# Designing an antibody Fv against a Hyphomonas oceanitis sigma-24 factor

Target, an ECF subfamily RNA polymerase sigma-24 factor (possibly one domain of it): MTSDQTPSDRRKRVIEAALIESHQDMFRFLKRKLRNESDAKDVLQEFYVKALSRFADLKDEDRLRGWLSQILRSTIADHFRARARTSKALGTYAAEAALLFDDEEIDFVICACLYKMLPTLNPDYADLIWRADLIGVDRSVIADELGLTENALRVKLHRARRAMRKRLEQTCLTCIEHGFFQCACPGADEMRKRVQSAGLPETSRRSASV

Starting Fv: VH: DVQLQESGPSLVKPSQTLSLTCSVTGDSIRSFAWSWIRKFPGNRLEYMGYVTLFGITNYNPSLKSRISITRDTSKNQYYLDLNSVTTEDTATYYCANGSLIYWGQGTLVTVSA VL: DIVLTQSPATLSVTPGNSVSLSCRASQSIDDELHWYQQKSHESPRLLIKYGDKLDSGIPSRFRGRGRGTRFRLSINSVETEDFGMYFCQQSEEPFYTFGGGTKLEIK

Co-folded model of the target and the binder:
């Protein structure tokens, strides 16, 4: 009967619950594979910052699923390279450990996390992300099915991806200990600053070479 | 051109289930996400929920325990079931596509004893 | 939940004059705001999408403006066919919400 009584509060909680679940699935995957909670948190935070900062580099013809999988893969690799620099005995092992992550496992966890985020989007955007970014249906087939020109489809997909980026940003600001948008924690201020810096687009954005 | 038509009872008694059908012509229901909206006396519109091509349903939380949206692709139809209705559910019910560009004509459902 | 507040609730106008209707969102919705017309015994008809984009087949006397939290619909030289209800609708969040409507009526 307290803070959760308004219709607006109920709808916000539904969206937040989906984003928290997606974040927790990613965190549990990384914790299991890295066998270290602190490392899993660091990799996950770096992954989100990279995804947000590079989002403008996502090309129309790319698939968001594969694009995010590559960022996660490179983030894991960077993590092991950094560990190798602090321990001589781990140098060769760290490179091999990064290769031991199964590409299919990375793809699966990214797909599952994106799928759980779809209900937080409006129906048209959820449908379009599913077709274009998770399944990978050809753009011309999608345009024909929706009764759109290819240019109109391109514009609509751009809007759908912008909505998904907003969800990634919100997910990035979750706190494992205190829930969504909890923000007195020491690391929360630093993460908010990194996200703000990563999310500031300029008209002369970096090229799509990522 | 896509056309939508609602059908179902115009009068439902309290505590019963309101069941409506949306028949789609001019395109396959596999081609869009599909929505139900209702308009109360006094002109307030409420978005009730949607179903997607990939089978995800998403319901307005104020209705979540009572609402079900399903589809039958072989008949090119989708359906609304609203359980345990009260007089507050009296409204004109519309089917529409996900972007709310194509609307049915609407069907008035009165809930009364 | 994103609350859309429309004003005025009723607008009386003589045909030939111009009018402006307002819709305010409780939080920023970027350009995810759409305008509908609904006449008696008809279904809603999309007029303006994404704040300022005229839908196909809609007369150019209709004009939308706005971004963020404040949006306006203008009708230049109102015609008798324009009388009816006008609603704004947001698509920023998955459970679309509608404004309370503005009734445009003959003065």
């Amino acid at each position: 009967m307290t803070s959760d009584q308004t219709p607006s509060d109920r709808r916000k909680r539904v969206i937040e619950a989906a984003l928290i679940e997606s974040h927790q699935d990613m965190f549990r995957f990384l914790k299991r594979k890295l066998r270290n909670e602190s490392d899993a948190k660091d990799v996950l935070q770096e992954f989100y910052v990279k995804a947000l900062s590079r989002f403008a580099d996502l090309k129309d013809e790319d698939r968001l699923r594969g694009w995010l999988s590559q960022i996660l893969r490179s983030t894991i690799a960077d993590h092991f390279r950094a560990r190798a620099r602090t321990s001589k005995a781990l140098g060769t092992y760290a490179a091999e450990a990064a290769l031991l992550f199964d590409d299919e496992e990375i793809d699966f966890v990214i797909c599952a996390c994106l799928y759980k985020m779809l209900p937080t989007l409006n129906p048209d955007y959820a449908d379009l992300i599913w077709r274009a970014d998770l399944i990978g249906v050809d753009r011309s087939v999608i345009a024909d099915e929706l009764g759109l020109t290819e240019n109109a489809l391109r514009v609509k997909l751009h809007r759908a991806r912008r909505a998904m980026r907003k969800r990634l940003e919100q997910t990035c600001l979750t706190c494992i200990e205190h829930g969504f948008f909890q923000c007195a924690c020491p690391g929360a201020d630093e993460m908010r600053k990194r996200v703000q810096s990563a999310g500031l687009p300029e008209t002369s954005r970096r090229s799509a070479s990522v | 051109d896509v056309q939508l038509q609602e059908s179902g009872p115009s009068l439902v008694k309290p505590s019963q289930t309101l069941s409506l059908t949306c028949s789609v012509t001019g395109d396959s229901i596999r081609s869009f996400a599909w929505s139900w909206i209702r308009k109360f006396p006094g002109n307030r519109l409420e978005y009730m929920g949607y179903v997607t091509l990939f089978g995800i349903t998403n319901y307005n939380p104020s209705l979540k325990s009572r609402i079900s949206i399903t589809r039958d692709t072989s008949k090119n139809q989708y359906y609304l079931d609203l359980n345990s209705v009260t007089t507050e559910d009296t409204a004109t019910y519309y089917c529409a596509n996900g972007s709310l560009i194509y609307w049915g004509q609407g069907t008035l459902v009165t809930v009364s004893a | 939940d994103i609350v859309l507040t429309q004003s005025p609730a009723t607008l009386s106008v003589t045909p030939g004059n111009s009018v402006s209707l307002s819709c305010r969102a409780s939080q920023s919705i970027d350009d995810e705001l759409h305008w509908y017309q609904q006449k008696s015994h008809e279904s809603p008809r999309l007029l303006i999408k994404y704040g300022d984009k005229l839908d196909s087949g809609i007369p150019s006397r209709f004009r939308g403006r706005g971004r963020g939290t404040r949006f306006r619909l203008s009708i230049n030289s109102v015609e008798t066919e324009d009388f009816g209800m006008y609603f704004c609708q947001q698509s920023e969040e998955p459970f679309y919400t509608f404004g309370g409507g503005t009734k445009l009526e003959i003065k």

Antibody residues carry H: or L: for the heavy or light chain, numbered sequentially along each; target residues have no prefix. The site is mostly helical. The heavy chain covers much of the stretch from Y115 to R131, including the loop at L121 and N122. The light chain shares that loop and also reaches S8, R11, I15 and a basic patch of R159, R162, K166 and R167.

Every structure and outcome here is computed, not measured in an assay. Each candidate is built on and compared with the template, meaning the best design so far.

## L:Y50Q/L:F95Y

Next to the template, this variant is predicted to bind far worse. Originally L:Y50 lies against R159 and L:F95 against R11. Aromatic rings suit arginine, and glutamine gives one up, while tyrosine adds a hydroxyl to the other. The candidate has no reliable modeled pose, so the cause stays open.

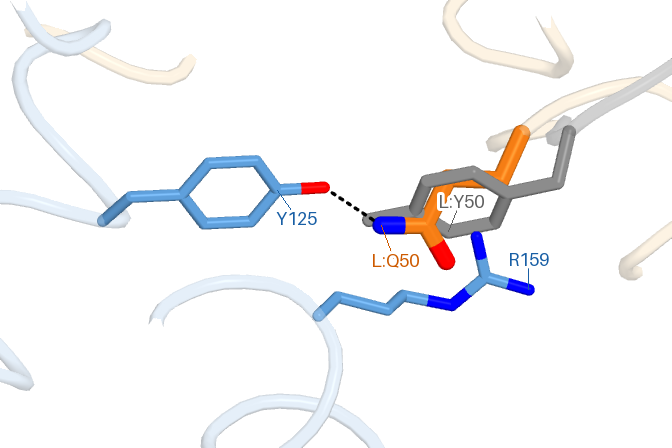
L:Y50Q near Y125 and R159, with the old side chain in gray, the new in orange and target residues in blue. The close-ups each come from a single predicted structure, whose polar contacts are dashed; some don't hold up in repeat predictions, and the text doesn't count them.

## H:L53Y/L:E92D/L:F95E/L:Y96W

After these changes, predicted affinity is much lower. In the template, H:L53 grazes D127 and R131, L:E92 forms a salt bridge with K166, L:F95 meets R11, and L:Y96 rests on N122 and P123. A shorter acid or bulkier rings might fit poorly, but without a trustworthy pose no single change can be blamed.

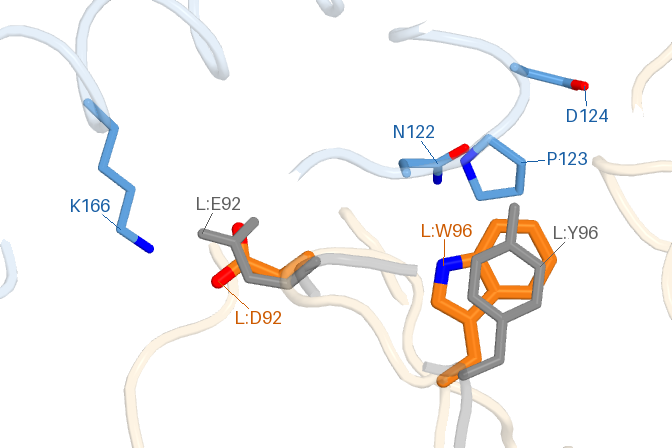
L:Y96W and L:E92D with N122, P123, D124 and K166.

## H:F32Y/H:L53I/H:I56S/H:S99H

The model suggests that this set greatly loosens binding. Besides altering H:53, it changes the residues touching L146 (H:F32), Y115 (H:I56) and D124 (H:S99). Serine offers Y115 less hydrophobic surface and histidine could crowd D124, though these are guesses, since this complex is also too uncertain to read.

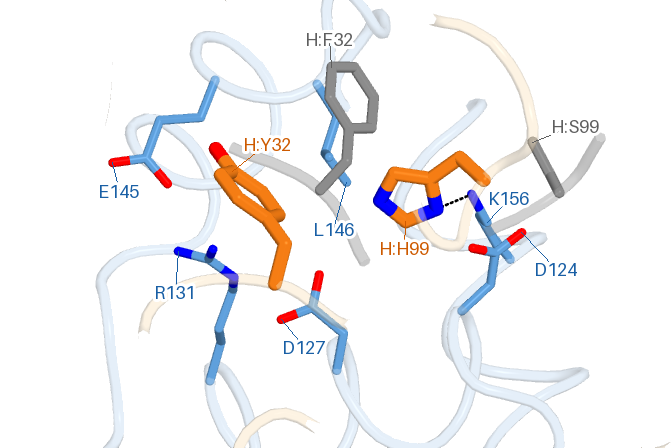
H:S99H and H:F32Y with D124, D127, R131, E145, L146 and K156.

## H:L53S

This variant is predicted to bind better than the template. Leucine in this CDR-H2 position only brushes D127 and R131. Serine hydrogen bonds to both, and its backbone also bonds to D127. A small hydroxyl plausibly suits these charged neighbors in this setting, even though L:R67 now sits near the like-charged R162. The change carries forward.

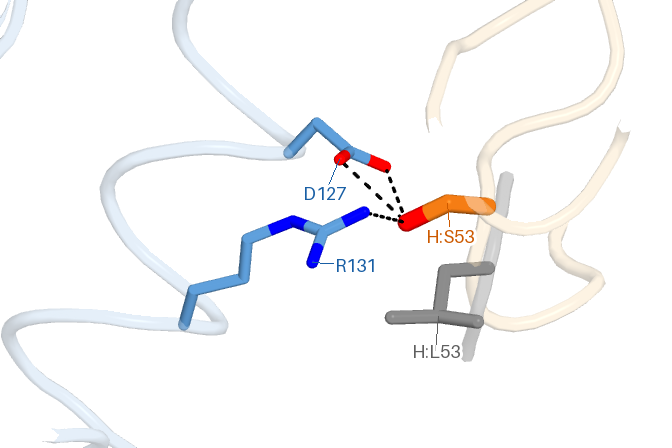
H:L53S beside D127 and R131.

## H:S31H/L:P94A

With this pair, computed affinity is higher. H:S31 has only marginal contact in the current template, whereas histidine lies against E145 and bonds to R131 through its backbone, as H:R30 loses its own bond there.

In CDR-L3, alanine gives up proline's contact with I15 but forms a backbone-to-backbone hydrogen bond with T120. Unlike proline, it has an amide hydrogen to donate, which may help. The credit cannot be split, and both changes join the template.

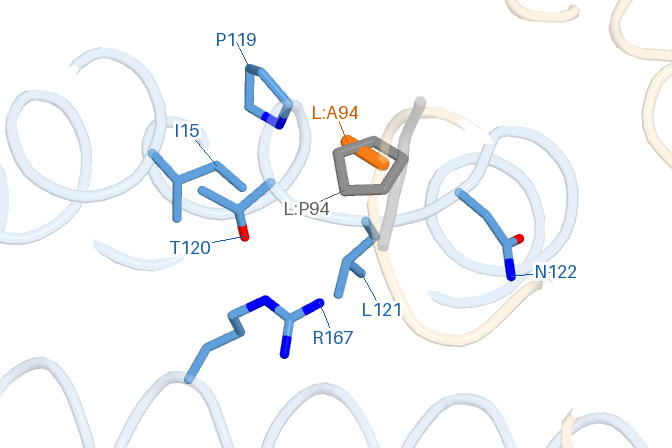
L:P94A with I15, P119, T120, L121, N122 and R167.

## H:N58S

The modeled complex suggests essentially no change in binding. Asparagine touches P119 and hydrogen bonds to its backbone, and serine does the same. Either small polar side chain seems able to fill this role. The template keeps asparagine.

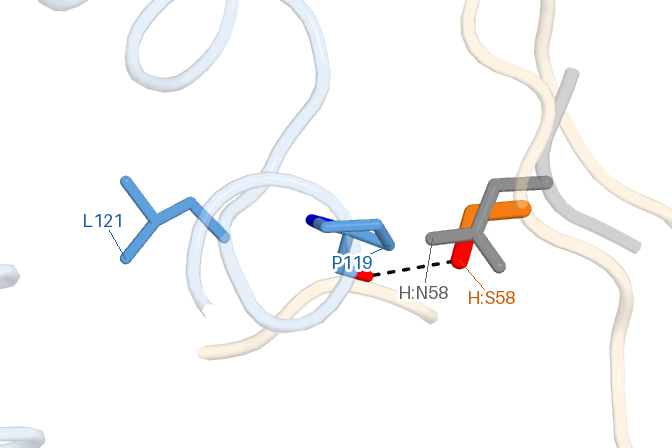
H:N58S beside P119 and L121.

## H:H31K/H:F32H

This variant is expected to bind about as well as the template. Lysine keeps the contact with E145 and the backbone bond to R131, which needs no particular side chain. Histidine takes over phenylalanine's contact with L146. With these CDR-H1 contacts preserved, a tie makes sense, and neither change is kept.

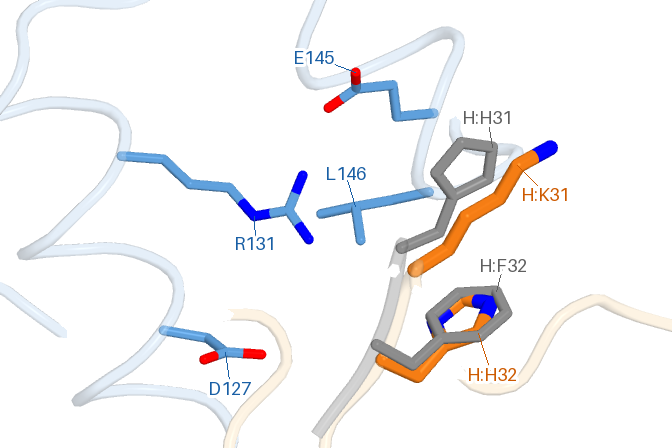
H:H31K and H:F32H with D127, R131, E145 and L146.

## L:F95N

After L:F95N, predicted affinity is about the same. The ring's contact with R11 shrinks to a glancing one, and the heavy chain's contacts shift: H:Y50 bonds to the P119 backbone and H:F54 gains Y115 and A126, while H:S99 loses a bond to D124. Either the ring contributes little or the shifts compensate. The template stands.

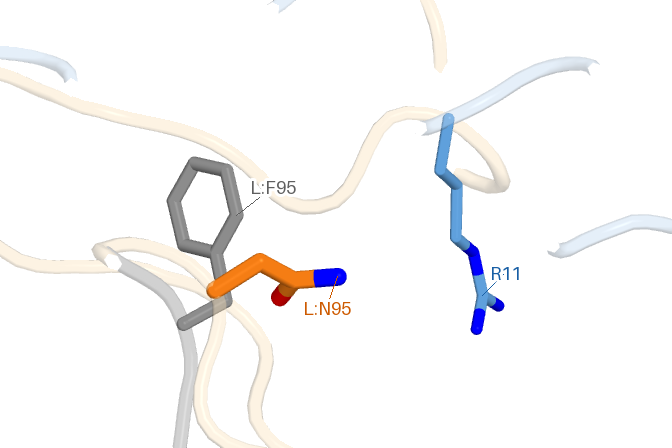
L:F95N next to R11.

## H:N58H

The model suggests that H:N58H loosens binding sharply. Histidine still touches P119 but loses the hydrogen bond to its backbone, and H:Y50 loses contact with N122. Since serine works here, the likely problem is a ring too bulky to present a donor to that carbonyl. The change is dropped.

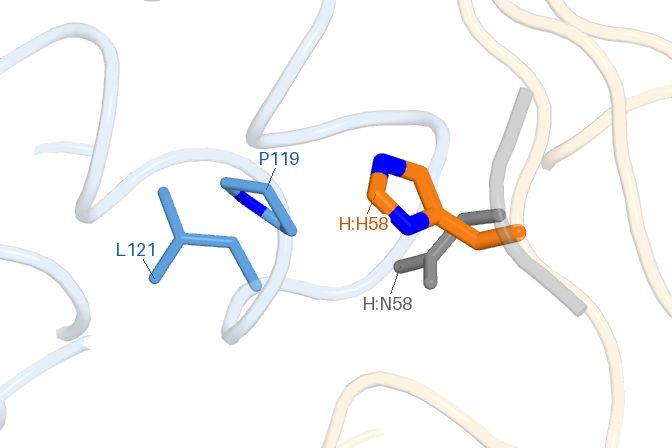
H:N58H beside P119 and L121.

## H:I29V/H:A33P/H:N58S/L:E93N

Next to the template, this variant is predicted to bind better. Alanine at H:33 touches only P123, while proline extends to D124 and D127. L:E93 has only faint contacts by now, and asparagine settles against I15. Nearby, L:F95 gains V14 and I15, although L:A94 loses L121.

H:S58 keeps the P119 bond, and H:29 has no persistent target contact with either residue. As H:N58S alone is neutral, the broader packing is a plausible source of the gain, but no change is shown to be responsible. All four carry forward.

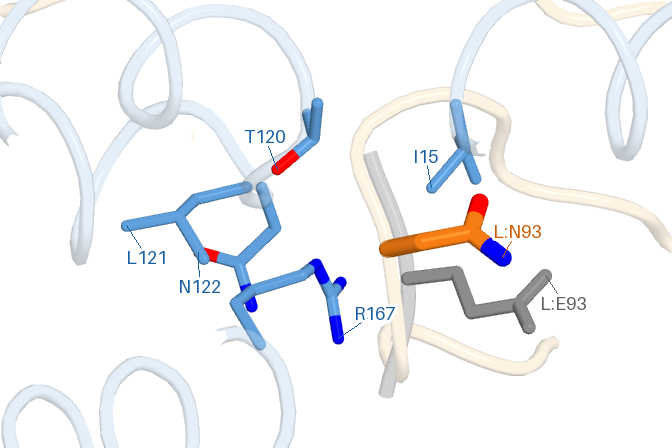
L:E93N with I15, T120, L121, N122 and R167.

## L:Y50F

After L:Y50F, computed affinity is effectively unchanged. Phenylalanine lies against R159 just as tyrosine does, so the hydroxyl appears dispensable for this CDR-L2 contact. The template keeps tyrosine.

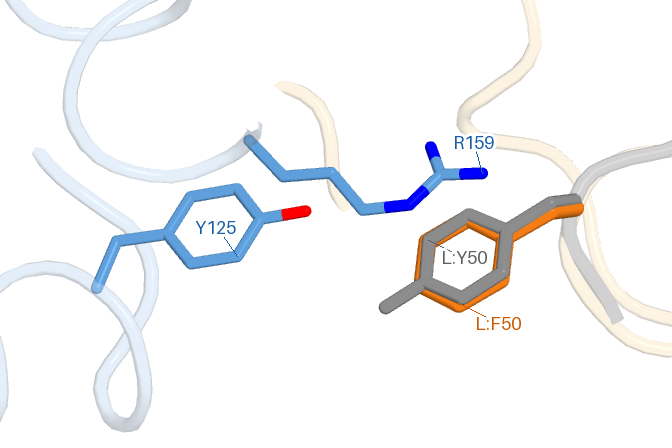
L:Y50F near Y125 and R159.

## H:S53L

The modeled complex suggests that this reversion leaves binding about the same. Leucine loses the hydrogen bonds to D127 and R131 and makes no lasting contact in their place, so the contacts do not explain the tie. Serine's earlier advantage may depend on its surroundings, which now include H:H31 and H:P33. Serine stays.

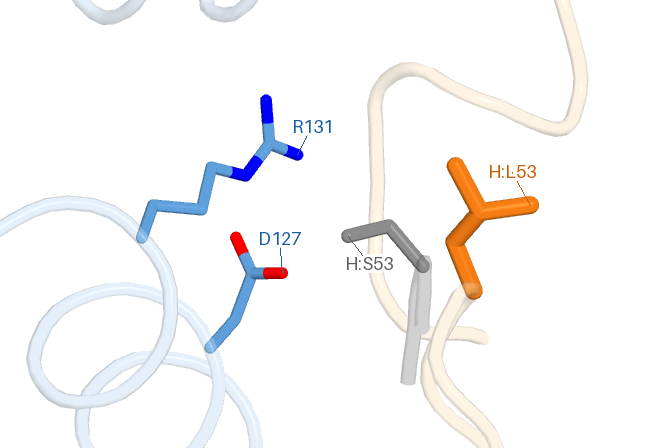
H:S53L beside D127 and R131.

## H:Y50T/H:S58T/L:Y50R/L:N93L

This variant is predicted to bind worse than the template. H:T50 still reaches P123 but lacks tyrosine's bond to the L121 backbone and its contact with N122. H:T58 comes away from P119. L:R50 stays against R159, putting like charges together, although L:E32 gains a salt bridge to that arginine. L:L93 keeps the I15 contact.

The lost bonds to the target backbone and the charge repulsion are reasonable suspects, but they are not separated here. None of the changes is kept.

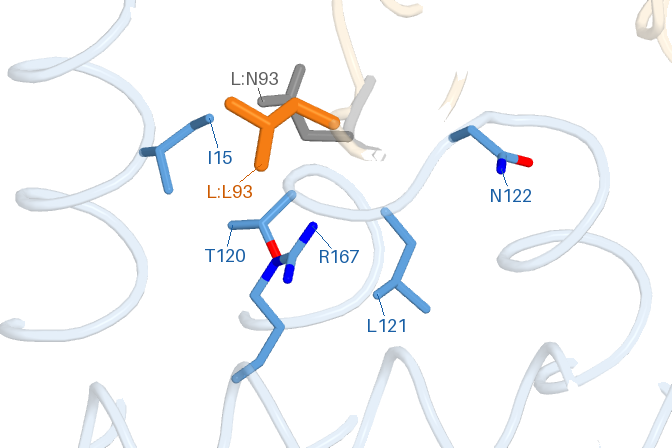
L:N93L with I15, T120, L121, N122 and R167.

## H:F54Y

With H:F54Y, predicted affinity is about the same. Phenylalanine sits among L118, A126, D127 and W130, whereas tyrosine shifts to W130, R131 and I135. It seems to trade one packing surface for a comparable one while holding on to W130. The template is unchanged.

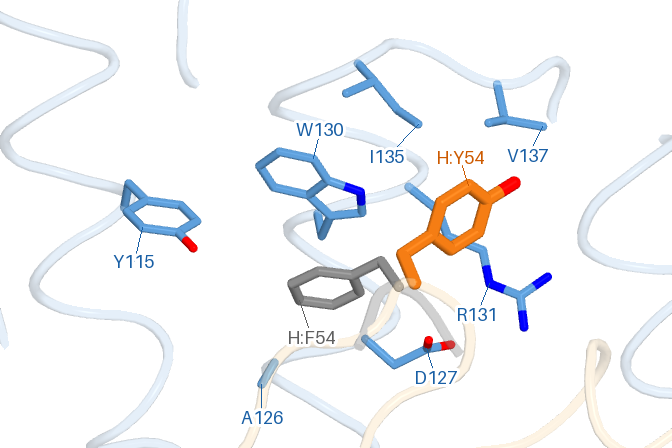
H:F54Y with Y115, A126, D127, W130, R131, I135 and V137.

## H:T52L/H:F54H/L:D31E/L:Y96L

The model suggests no appreciable change in binding from this set. Leucine at H:52 adds P123 and A126 to threonine's contact with D127. Histidine at H:54 retains only W130, now with a hydrogen bond. L:E31 preserves the salt bridges to R159 and R162, while L:L96 largely withdraws from N122 and P123. H:S53 also loses some of its hydrogen bonding. Gains and losses may cancel, and the set is not adopted.

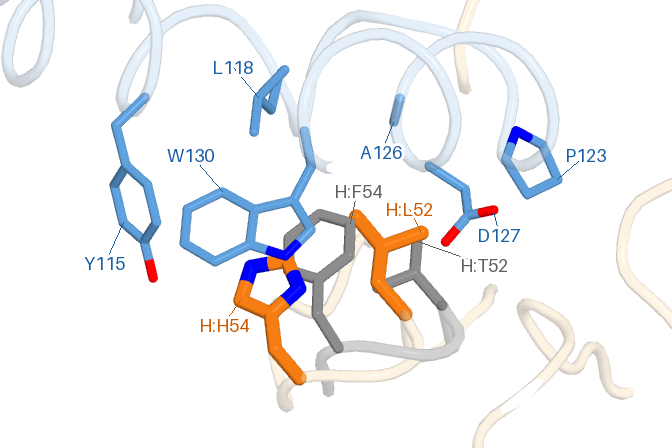
H:F54H and H:T52L with Y115, L118, P123, A126, D127 and W130.

## L:Y96E

This variant is expected to bind about as well as the template. Glutamate touches N122 and P123 as tyrosine does, and L:S91 picks up extra contact with N122. The position apparently does not need an aromatic ring, but an acid brings no benefit. Tyrosine stays.

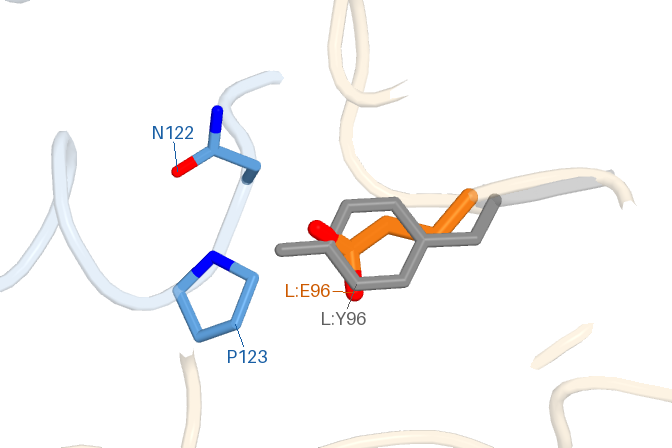
L:Y96E against N122 and P123.

## H:H31K/L:F95N

After this pair, predicted affinity is again about the same. H:K31 keeps the backbone bond to R131 but loses E145. L:N95 gives up the ring's contacts with R11, V14 and I15, and L:N93 also leaves I15. A new salt bridge from L:E32 to R162 and renewed contact between L:A94 and L121 may offset this. Neither change is kept.

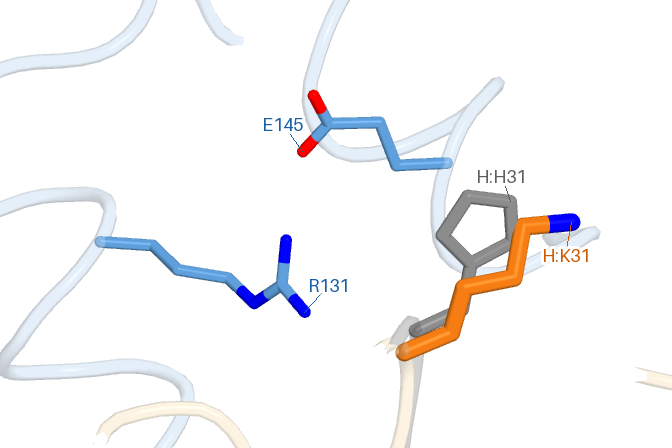
H:H31K near R131 and E145.

## The resulting design

The best design is the starting Fv with H:I29V/H:S31H/H:A33P/H:L53S/H:N58S/L:E93N/L:P94A. It is predicted to bind far better than the start, and its interface is modeled with confidence.

Final Fv: VH: DVQLQESGPSLVKPSQTLSLTCSVTGDSVRHFPWSWIRKFPGNRLEYMGYVTSFGITSYNPSLKSRISITRDTSKNQYYLDLNSVTTEDTATYYCANGSLIYWGQGTLVTVSA VL: DIVLTQSPATLSVTPGNSVSLSCRASQSIDDELHWYQQKSHESPRLLIKYGDKLDSGIPSRFRGRGRGTRFRLSINSVETEDFGMYFCQQSENAFYTFGGGTKLEIK

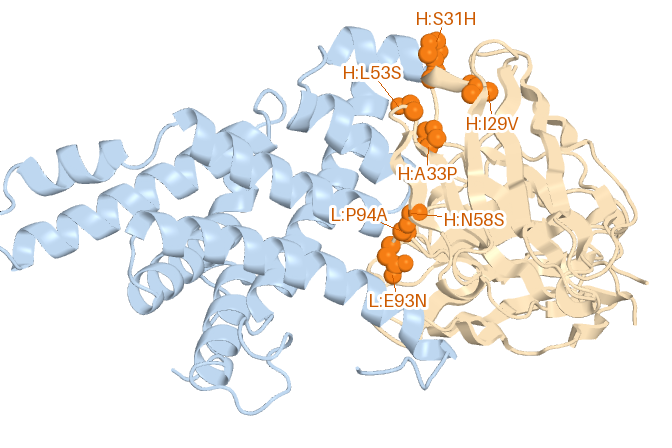
The whole final complex, with the target in pale blue, the binder in pale orange and side chains that differ from the start as orange spheres.

## What this target wants from a binder

The predictions favor hydrogen bonds to the target backbone from P119 to L121. The clearest case is H:58, where asparagine or serine serves and histidine is costly. H:Y50 bonds to L121 and L:A94 to T120, though neither is tested alone.

Along P123 to R131, the favored design uses proline at H:33, a ring against W130 at H:54, and serine at H:53, whose advantage depends on context. H:31 and H:32 cover E145 and L146 and accept some substitution.

Toward the basic patch, the favored design presents acids at L:D30, L:D31 and L:E92, with an aromatic residue against R159 at L:50, where tyrosine and phenylalanine are equivalent. Near the target's N-terminus, L:D1 pairs with R11 and L:N93 touches I15. L:95 tolerates asparagine and L:96 tolerates glutamate, so those rings appear less important than their contacts suggest.

The predictions argue most directly against bulk at H:58. Shortening H:Y50 and placing glutamine or arginine at L:50 also deserve caution, although that evidence comes only from candidates with several changes.